Biochemist: Which surface of the target does this nanobody cover?

Structural biologist: A helical face and a nearby loop of a Fur family peroxide stress response regulator from Bacillota. All structures and binding outcomes here are computed, not measured.

Biochemist: The target reads: MSKQKDILCQLIQDHDGHPSAEELFLICKEKNIKISIATIYRNLNILVQEGKIAKISFSSEPDRYDSRTDSHVHAICDRCHEIEDLNIAGMDEYLKENTHLTIHSYELMIHHTCAKCRKKEALHIQTRL

The starting nanobody, our first reference, reads: QVQLVESGGGLVQAGGSLRLSCAASGSISSIDLIGWYRQAPGKQRELVATIFTTGNTFYADSVKGRFTISRDNAKNTVYLQMNSLKPEDTAVYYCRHLQLFRGLFFDYWGQGTQVTVSS

Predicted complex (target, then binder):
């Protein structure tokens, strides 16, 4: 694995927000790491193909990347667009038992309003009374 | 806080040209990236071109050689020159301004401008 691929994997592992390629580029600039944005796109694609990271895709959002390749359950806040990993105990067994399929993989995106955003909405309701 | 205003969209014949503008107002960080994205109905929003503070650029393969992104720092404005337009370029085009300041990301999007390329 090249030095540049190692750096990107480490930045993704260290980043708590599931970064986009553009966010990784700005992190590199902040840390004085000299990697072009074109190299970041190319290496991210290679890392996804190699199964070392996972890509999270959306209809109206840039792709984001996850160092956890075994996780297919994410929750996105519809207000602030922050993504959380969810660990749902028994999901694999539930899917096998209820579909009767030989499942190779699955992806699940849960849409919600996070606690921070719910608190902001509750304050607005109080101020409108 | 940054506000983005796109302009320059419209209807054009295939092979024609358009120039999009994105004017930014408000406080701008020294570590930023401005880009153009597009979204056609029923499709995912996709990157078209980006430009960094120092003028470095990136283009999606589908637009290389036809589109040029540029930045006027005095006016806080980013341009997308679109030449040799194809019907496949039809989409809503969005300006995005991504900043990193003190470990936090500030991600701003414009409202979008329609580009329609007729055959």
């Amino acid at each position: 694995m090249s030095k540049q691929k190692d750096i990107l994997c480490q930045l993704i592992q260290d980043h708590d927000g599931h970064p986009s390629a553009e966010e990784l580029f700005l992190i590199c600039k902040e840390k004085n790491i000299k990697i072009s944005i074109a190299t970041i796109y190319r290496n991210l694609n290679i890392l996804v193909q190699e199964g070392k990271i996972a890509k999270i895709s959306f209809s109206s959002e840039p792709d984001r990347y996850d160092s956890r390749t075994d996780s297919h359950v994410h929750a996105i806040c519809d207000r602030c667009h922050e993504i959380e990993d969810l660990n749902i105990a028994g999901m694999d067994e539930y899917l096998k038992e209820n579909t009767h399929l030989t499942i190779h993989s699955y992806e699940l995106m849960i849409h919600h309003t996070c606690a921070k955003c719910r608190k902001k909405e509750a304050l607005h309701i109080q101020t409108r009374l | 806080q940054v506000q983005l205003v796109e302009s320059g969209g419209g209807l054009v014949q295939a092979g024609g040209s358009l120039r999009l503008s994105c004017a930014a107002s408000g406080s701008i960080s020294s570590i930023d990236l401005i880009g153009w994205y597009r979204q056609a109905p029923g499709k995912q929003r996709e990157l078209v071109a980006t430009i960094f503070t120092t003028g470095n650029t990136f283009y999606a393969d589908s637009v290389k050689g036809r589109f040029t992104i540029s930045r006027d720092n005095a006016k806080n404005t980013v341009y997308l020159q679109m030449n040799s337009l194809k019907p496949e370029d039809t989409a809503v085009y969005y300006c995005r301004h991504l900043q990193l300041f003190r470990g936090l990301f500030f991600d701003y999007w414009g409202q979008g401008t329609q580009v329609t390329v007729s055959s």

Numbering is sequential along each chain, with no antibody scheme, and residues are the nanobody's unless we call them the target's.

The first mutant has valine in place of both Phe58, which lies against target Ile37, Ala38 and Tyr41, and Phe105, which covers target His15, Glu23, Leu26 and Ile27. Is it a stronger binder?

Structural biologist: No, it is predicted to be far weaker, with no reliable binding mode. Valine probably cannot fill the space of a ring, though either swap could be responsible.

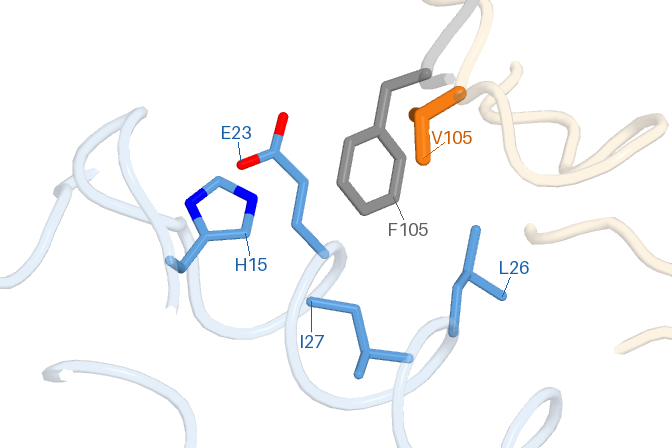
Valine in place of Phe105, overlaid on the reference pose near target His15, Glu23, Leu26 and Ile27, with the old side chain gray, the new orange and the target blue. The close-ups each come from a single predicted structure, whose polar contacts are dashed; the description keeps to bonds found in a majority of the models.

Biochemist: In CDR2, take aspartate in place of Asn56, which has no lasting contact, and tyrosine in place of Phe58, beside target Tyr41. How is the favourability of binding affected?

Structural biologist: It goes up in the prediction, making this the reference. Asp56 forms a salt bridge with target Lys29, while Tyr58 keeps the old ring's contacts. The charge pair is the likelier cause, but the swaps come together.

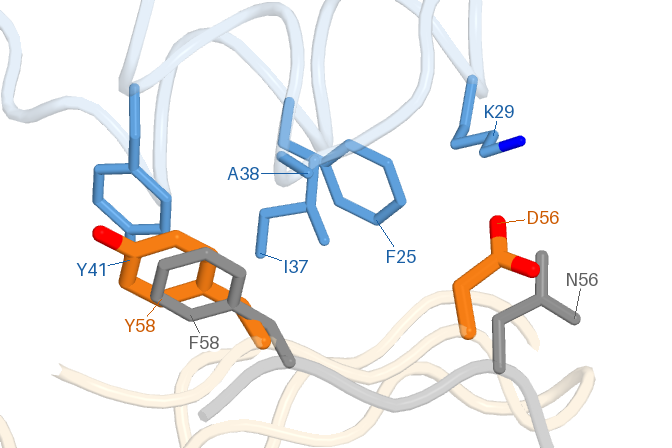
Aspartate in place of Asn56 and tyrosine in place of Phe58, with target Lys29, Ile37 and Tyr41.

Biochemist: In CDR3, Arg96 pairs with target Glu22, and Leu98 touches target Glu22, Glu23 and Leu26. Does lysine in place of Arg96, with glutamine in place of Leu98, leave binding intact?

Structural biologist: No, predicted binding suffers badly, and no dependable pose emerges. Lysine keeps the charge but lacks arginine's forked hydrogen-bonding tip, and glutamine makes a hydrophobic contact polar. Either might matter.

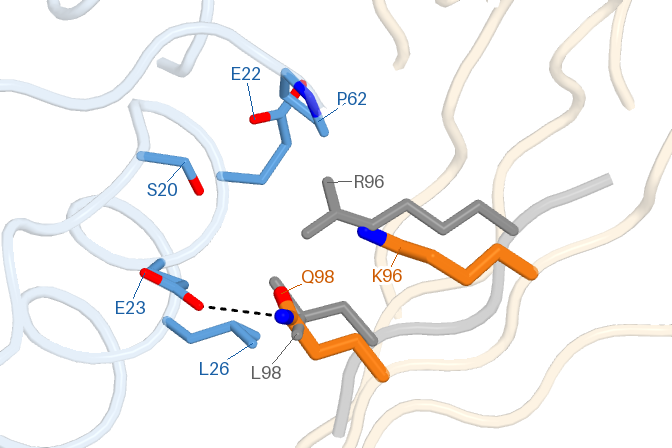
Lysine in place of Arg96 and glutamine in place of Leu98, with target Glu22, Glu23 and Leu26.

Biochemist: Thr50 only grazes target Ile37 and Tyr41. Does tryptophan in place of it, with glutamine in place of Glu22's partner Arg96, make a stronger binder?

Structural biologist: No, a far weaker one is expected, without a settled pose. Glutamine cannot form the salt bridge, and tryptophan may crowd the interface.

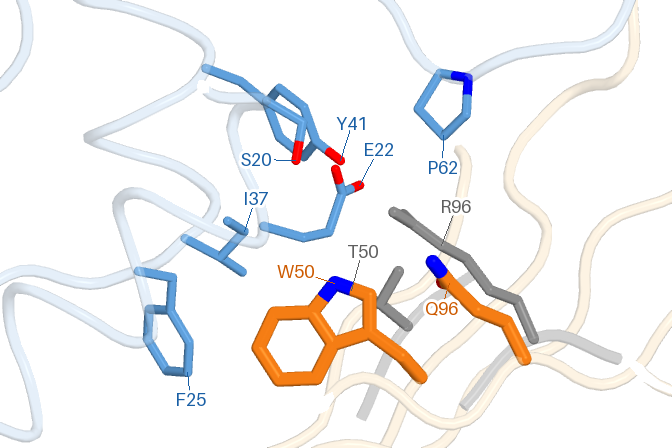
Tryptophan in place of Thr50 and glutamine in place of Arg96, with target Glu22, Ile37 and Tyr41.

Biochemist: Consider tryptophan in place of Asp56, aspartate in place of Tyr58 and tyrosine in place of Phe105. The old residues meet target Lys29, Tyr41 and Leu26, respectively. What happens to the favourability of binding?

Structural biologist: The computed favourability falls steeply, and the nanobody cannot be placed reliably. Losing a salt bridge while putting a charge against hydrophobic target Ile37 could explain it.

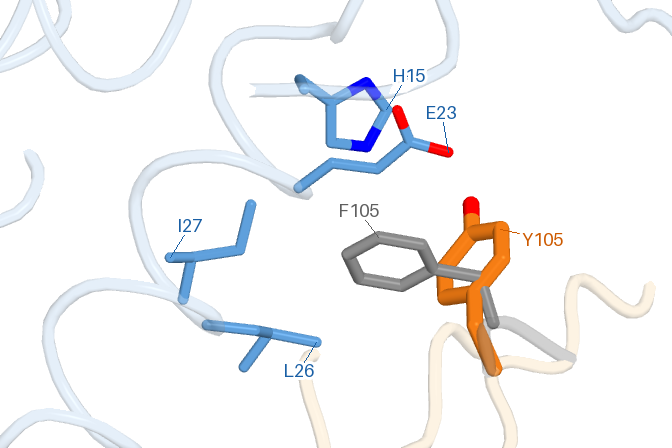
Tyrosine in place of Phe105, overlaid on the reference pose near target His15, Glu23, Leu26 and Ile27.

Biochemist: Phe52 rests on target Phe25, Leu26 and Lys29. Does binding survive leucine in place of it, plus serine in place of Arg96, opposite target Glu22?

Structural biologist: No, it is predicted to be severely impaired, with no trustworthy pose. Serine is short and neutral, so I suspect the lost salt bridge.

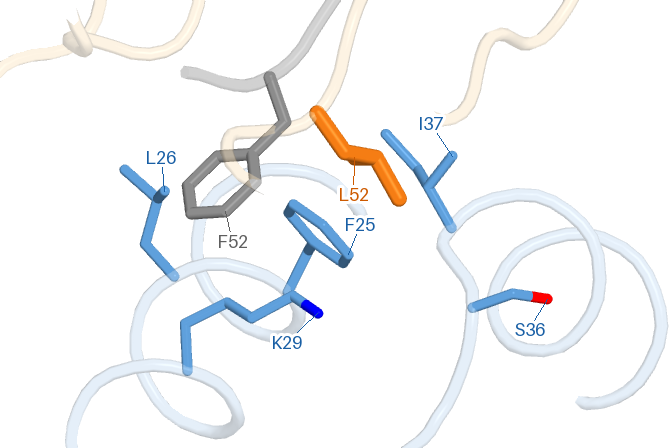
Leucine in place of Phe52, overlaid on the reference pose near target Phe25, Leu26 and Lys29.

Biochemist: In CDR1, Ile31 touches target Leu26 and Glu30. Take phenylalanine in place of it, tyrosine in place of Asp56, opposite target Lys29, and valine in place of Tyr58, beside target Tyr41. A stronger binder?

Structural biologist: No, much weaker in the prediction, and its position is uncertain. A charge pair and a packed ring both disappear, so the cost of Phe31 is unknown.

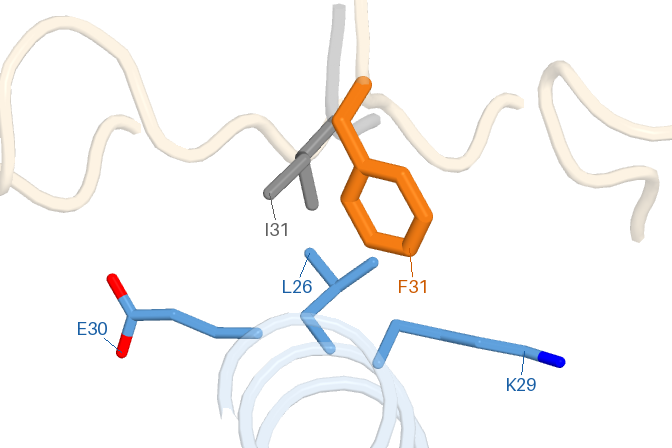
Phenylalanine in place of Ile31, overlaid on the reference pose near target Leu26, Lys29 and Glu30.

Biochemist: Now leucine in place of Phe52, on the target's Phe25 helix, phenylalanine in place of Tyr58, beside target Tyr41, and serine in place of Gly103, which brushes target Glu30. How does favourability respond?

Structural biologist: It is predicted to be about the same, so the reference stays. Phe58 keeps the ring's contacts, and Ser103 still only brushes Glu30. Leu52 retains just target Phe25, Asp56 loses its salt bridge, and Phe105 leaves target His15. Tolerance of Leu52 here points to Ser96 as the earlier problem.

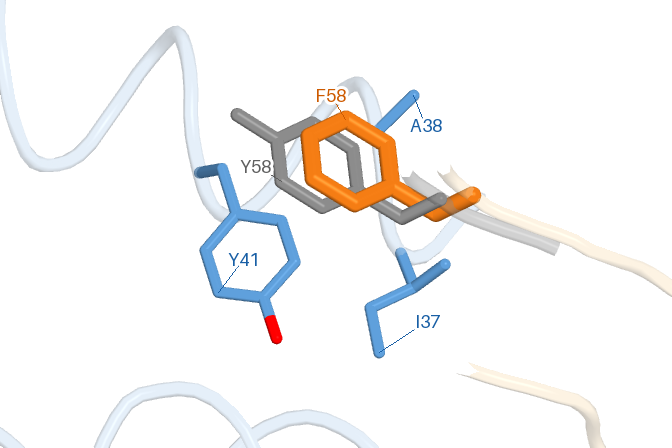
Phenylalanine in place of Tyr58, with target Ile37, Ala38 and Tyr41.

Biochemist: Leu33 touches target Glu22, Phe25, Leu26 and Ile37. Is binding intact with isoleucine in place of both Leu33 and Tyr58, and tryptophan in place of Phe105, those rings lying on target Tyr41 and Leu26, respectively?

Structural biologist: No, the prediction is far worse, with no convincing pose. All the new residues are hydrophobic, which suggests that shape matters too.

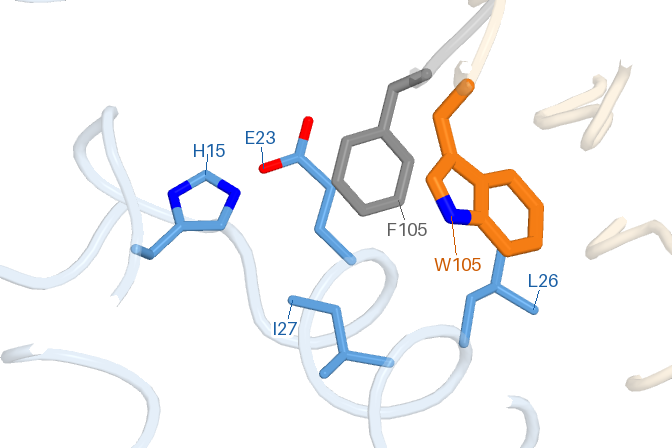
Tryptophan in place of Phe105, overlaid on the reference pose near target His15, Glu23, Leu26 and Ile27.

Biochemist: Asp32 and Gly103 skim target Leu26 and Glu30, respectively, while Phe105 spans target His15 to Ile27. Is a mutant with serine in place of Asp32, glutamine in place of Gly103 and valine in place of Phe105 stronger?

Structural biologist: No, it is modelled as far weaker. Ser32 still skims Leu26, Gln103 holds nothing, and Val105 reaches only target Glu23. Asp107 ends up near that same negative charge, Leu33 leaves target Glu22, and Gln39 loses hydrogen bonds to the target loop. The missing ring plausibly unsettles the fit.

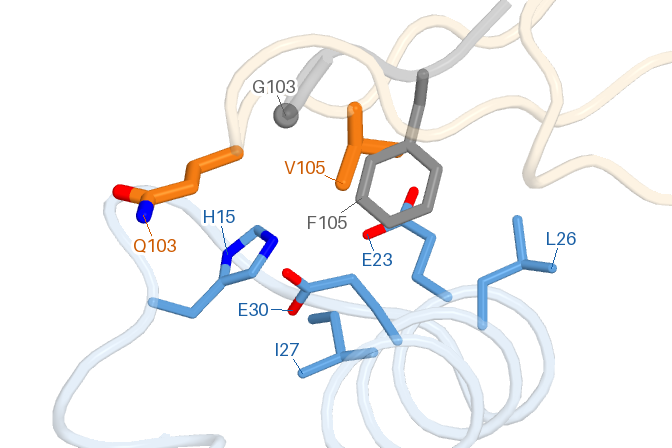
Glutamine in place of Gly103 and valine in place of Phe105, with target Glu23, Leu26 and Glu30.

Biochemist: How is favourability affected by valine in place of Tyr58, on target Ile37 and Tyr41, and methionine in place of Arg96, paired with target Glu22?

Structural biologist: It is expected to drop sharply, and no pose is credible. Methionine offers length without charge, and valine probably leaves a gap.

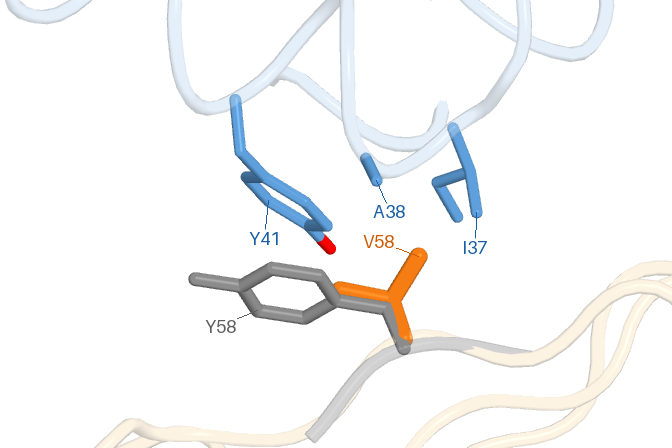
Valine in place of Tyr58, overlaid on the reference pose near target Ile37, Ala38 and Tyr41.

Biochemist: Take serine in place of Asp32, which grazes target Leu26, with arginine in place of Thr53 and aspartate in place of Thr54, neither in steady contact. Is binding left intact?

Structural biologist: Yes, and predicted binding improves, so this becomes the reference. Asp54 takes over the salt bridge to target Lys29 from Asp56. Ser32 still grazes Leu26, and Arg53 has no steady partner. The relocated bridge may be better aligned, but the contacts don't clearly explain the gain.

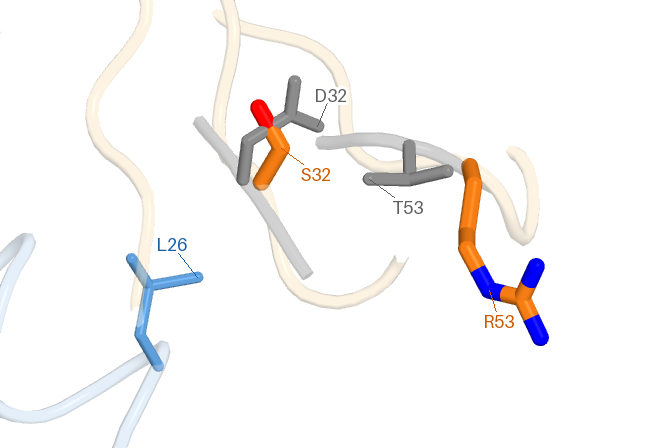
Serine in place of Asp32 and arginine in place of Thr53, with target Leu26.

Biochemist: Leu98 and Phe105 both press on target Glu23 and Leu26. Do arginine in place of Leu98 and tyrosine in place of Phe105 strengthen binding?

Structural biologist: No, they are predicted to weaken it greatly, leaving no reliable pose. Despite the nearby glutamates, arginine may be too bulky and polar against Leu26.

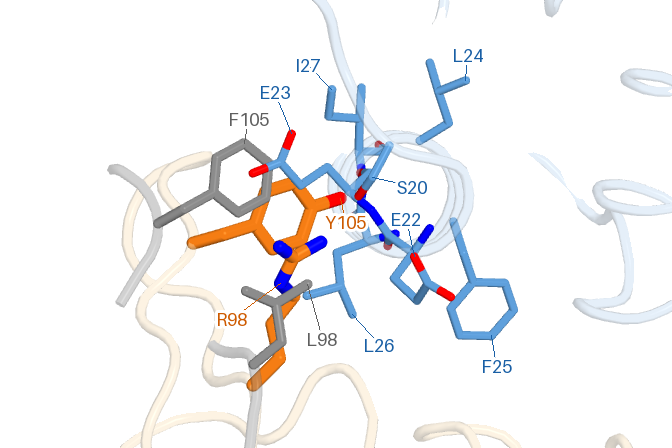
Arginine in place of Leu98 and tyrosine in place of Phe105, overlaid on the reference pose near target Glu22, Glu23 and Leu26.

Biochemist: Neither Ile34 in CDR1 nor Asp107 in CDR3 holds the target steadily. What do methionine in place of Ile34 and lysine in place of Asp107 do to favourability?

Structural biologist: It goes up in the prediction, and both swaps join the reference. Lys107 lies against target Glu23 and forms a salt bridge, despite target Arg64 nearby. Tyr37 gains packing on target Glu22, as do Thr50 and Asp56 on target Ile37. The charge reversal probably helps most, though Met34, still out of contact, could act indirectly.

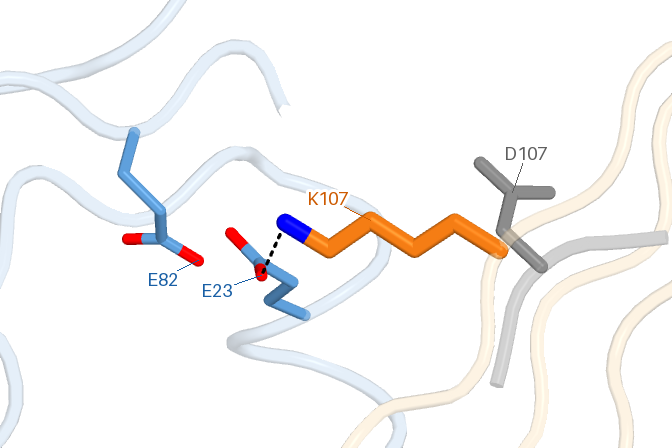
Lysine in place of Asp107, with target Glu23 and Glu82.

Biochemist: Leu33 now touches target Glu22 and Phe25, and Phe105 touches target Glu23, Leu26 and Ile27. Do phenylalanine in place of Leu33 and histidine in place of Phe105 leave binding intact?

Structural biologist: No, they impair predicted binding. Phe33 adds target Leu26, and His105 keeps its neighbours while hydrogen-bonding to the Glu23 backbone. But Thr50 leaves target Ile37, and Gly103 loses a backbone hydrogen bond to target Glu30. Extra bulk or a more polar ring may shift the fit.

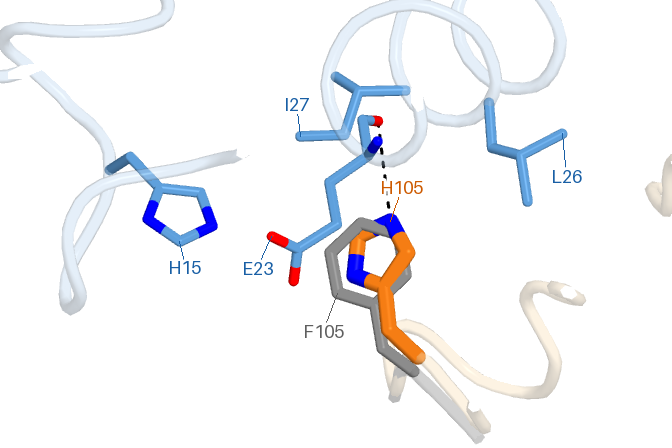
Histidine in place of Phe105, with target Glu23, Leu26 and Ile27.

Biochemist: Leu100 touches target Leu26 and Glu30, Arg102 brushes that glutamate, and Phe105 covers target Glu23, Leu26 and Ile27. With tyrosine in place of Leu100 and Phe105, and histidine in place of Arg102, is binding stronger?

Structural biologist: No, it is predicted to be about equivalent, and the reference stands. Tyr100 keeps only Glu30, Tyr105 keeps Leu26 and Ile27, His102 has no partner, and Gly103 loses its hydrogen bond. Tyr105 is tolerated here, so its companion swaps probably drove the earlier losses.

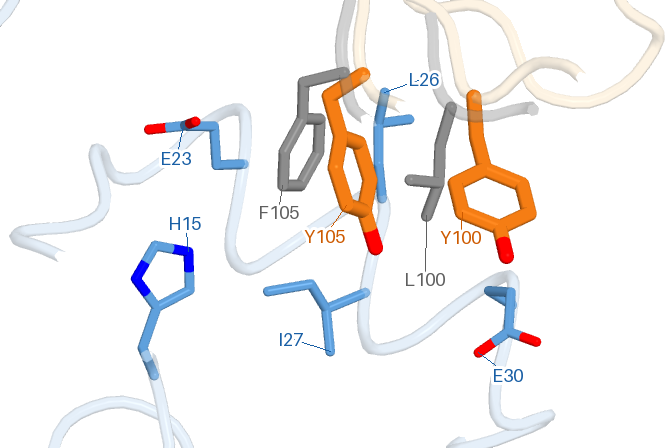
Tyrosine in place of Leu100 and Phe105, with target Leu26, Ile27 and Glu30.

Biochemist: Which design is best overall?

Structural biologist: The one carrying Ser32, Met34, Arg53, Asp54, Asp56, Tyr58 and Lys107. It is predicted to bind far better than the start, with a confidently modelled interface: QVQLVESGGGLVQAGGSLRLSCAASGSISSISLMGWYRQAPGKQRELVATIFRDGDTYYADSVKGRFTISRDNAKNTVYLQMNSLKPEDTAVYYCRHLQLFRGLFFKYWGQGTQVTVSS

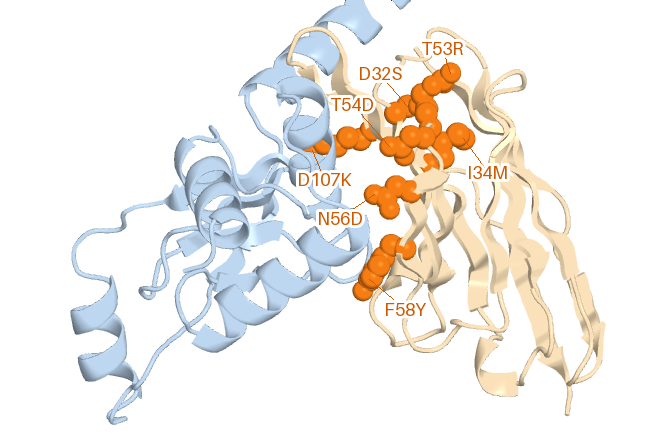
The final complex, target pale blue and nanobody pale orange, with side chains that differ from the start as orange spheres.

Biochemist: What does this target want from a binder?

Structural biologist: The predictions favor hydrophobic packing bordered by matched charges. Ile31, Leu33, Phe52, Leu98, Leu100 and Phe105 cover the helix bearing target Phe25, Leu26 and Ile27, while phenylalanine or tyrosine at 58 covers target Ile37 and Tyr41. Arg96 pairs with target Glu22, Lys107 with target Glu23, and a CDR2 aspartate with target Lys29. Framework Gln39, Gln44 and Arg45, never varied, hydrogen-bond to the loop around target Ser59.

The predictions argue against replacing Arg96, putting polar residues at 98, losing the ring at 58, or straying from phenylalanine or tyrosine at 105. Since every mutant combines swaps, each preference remains an inference.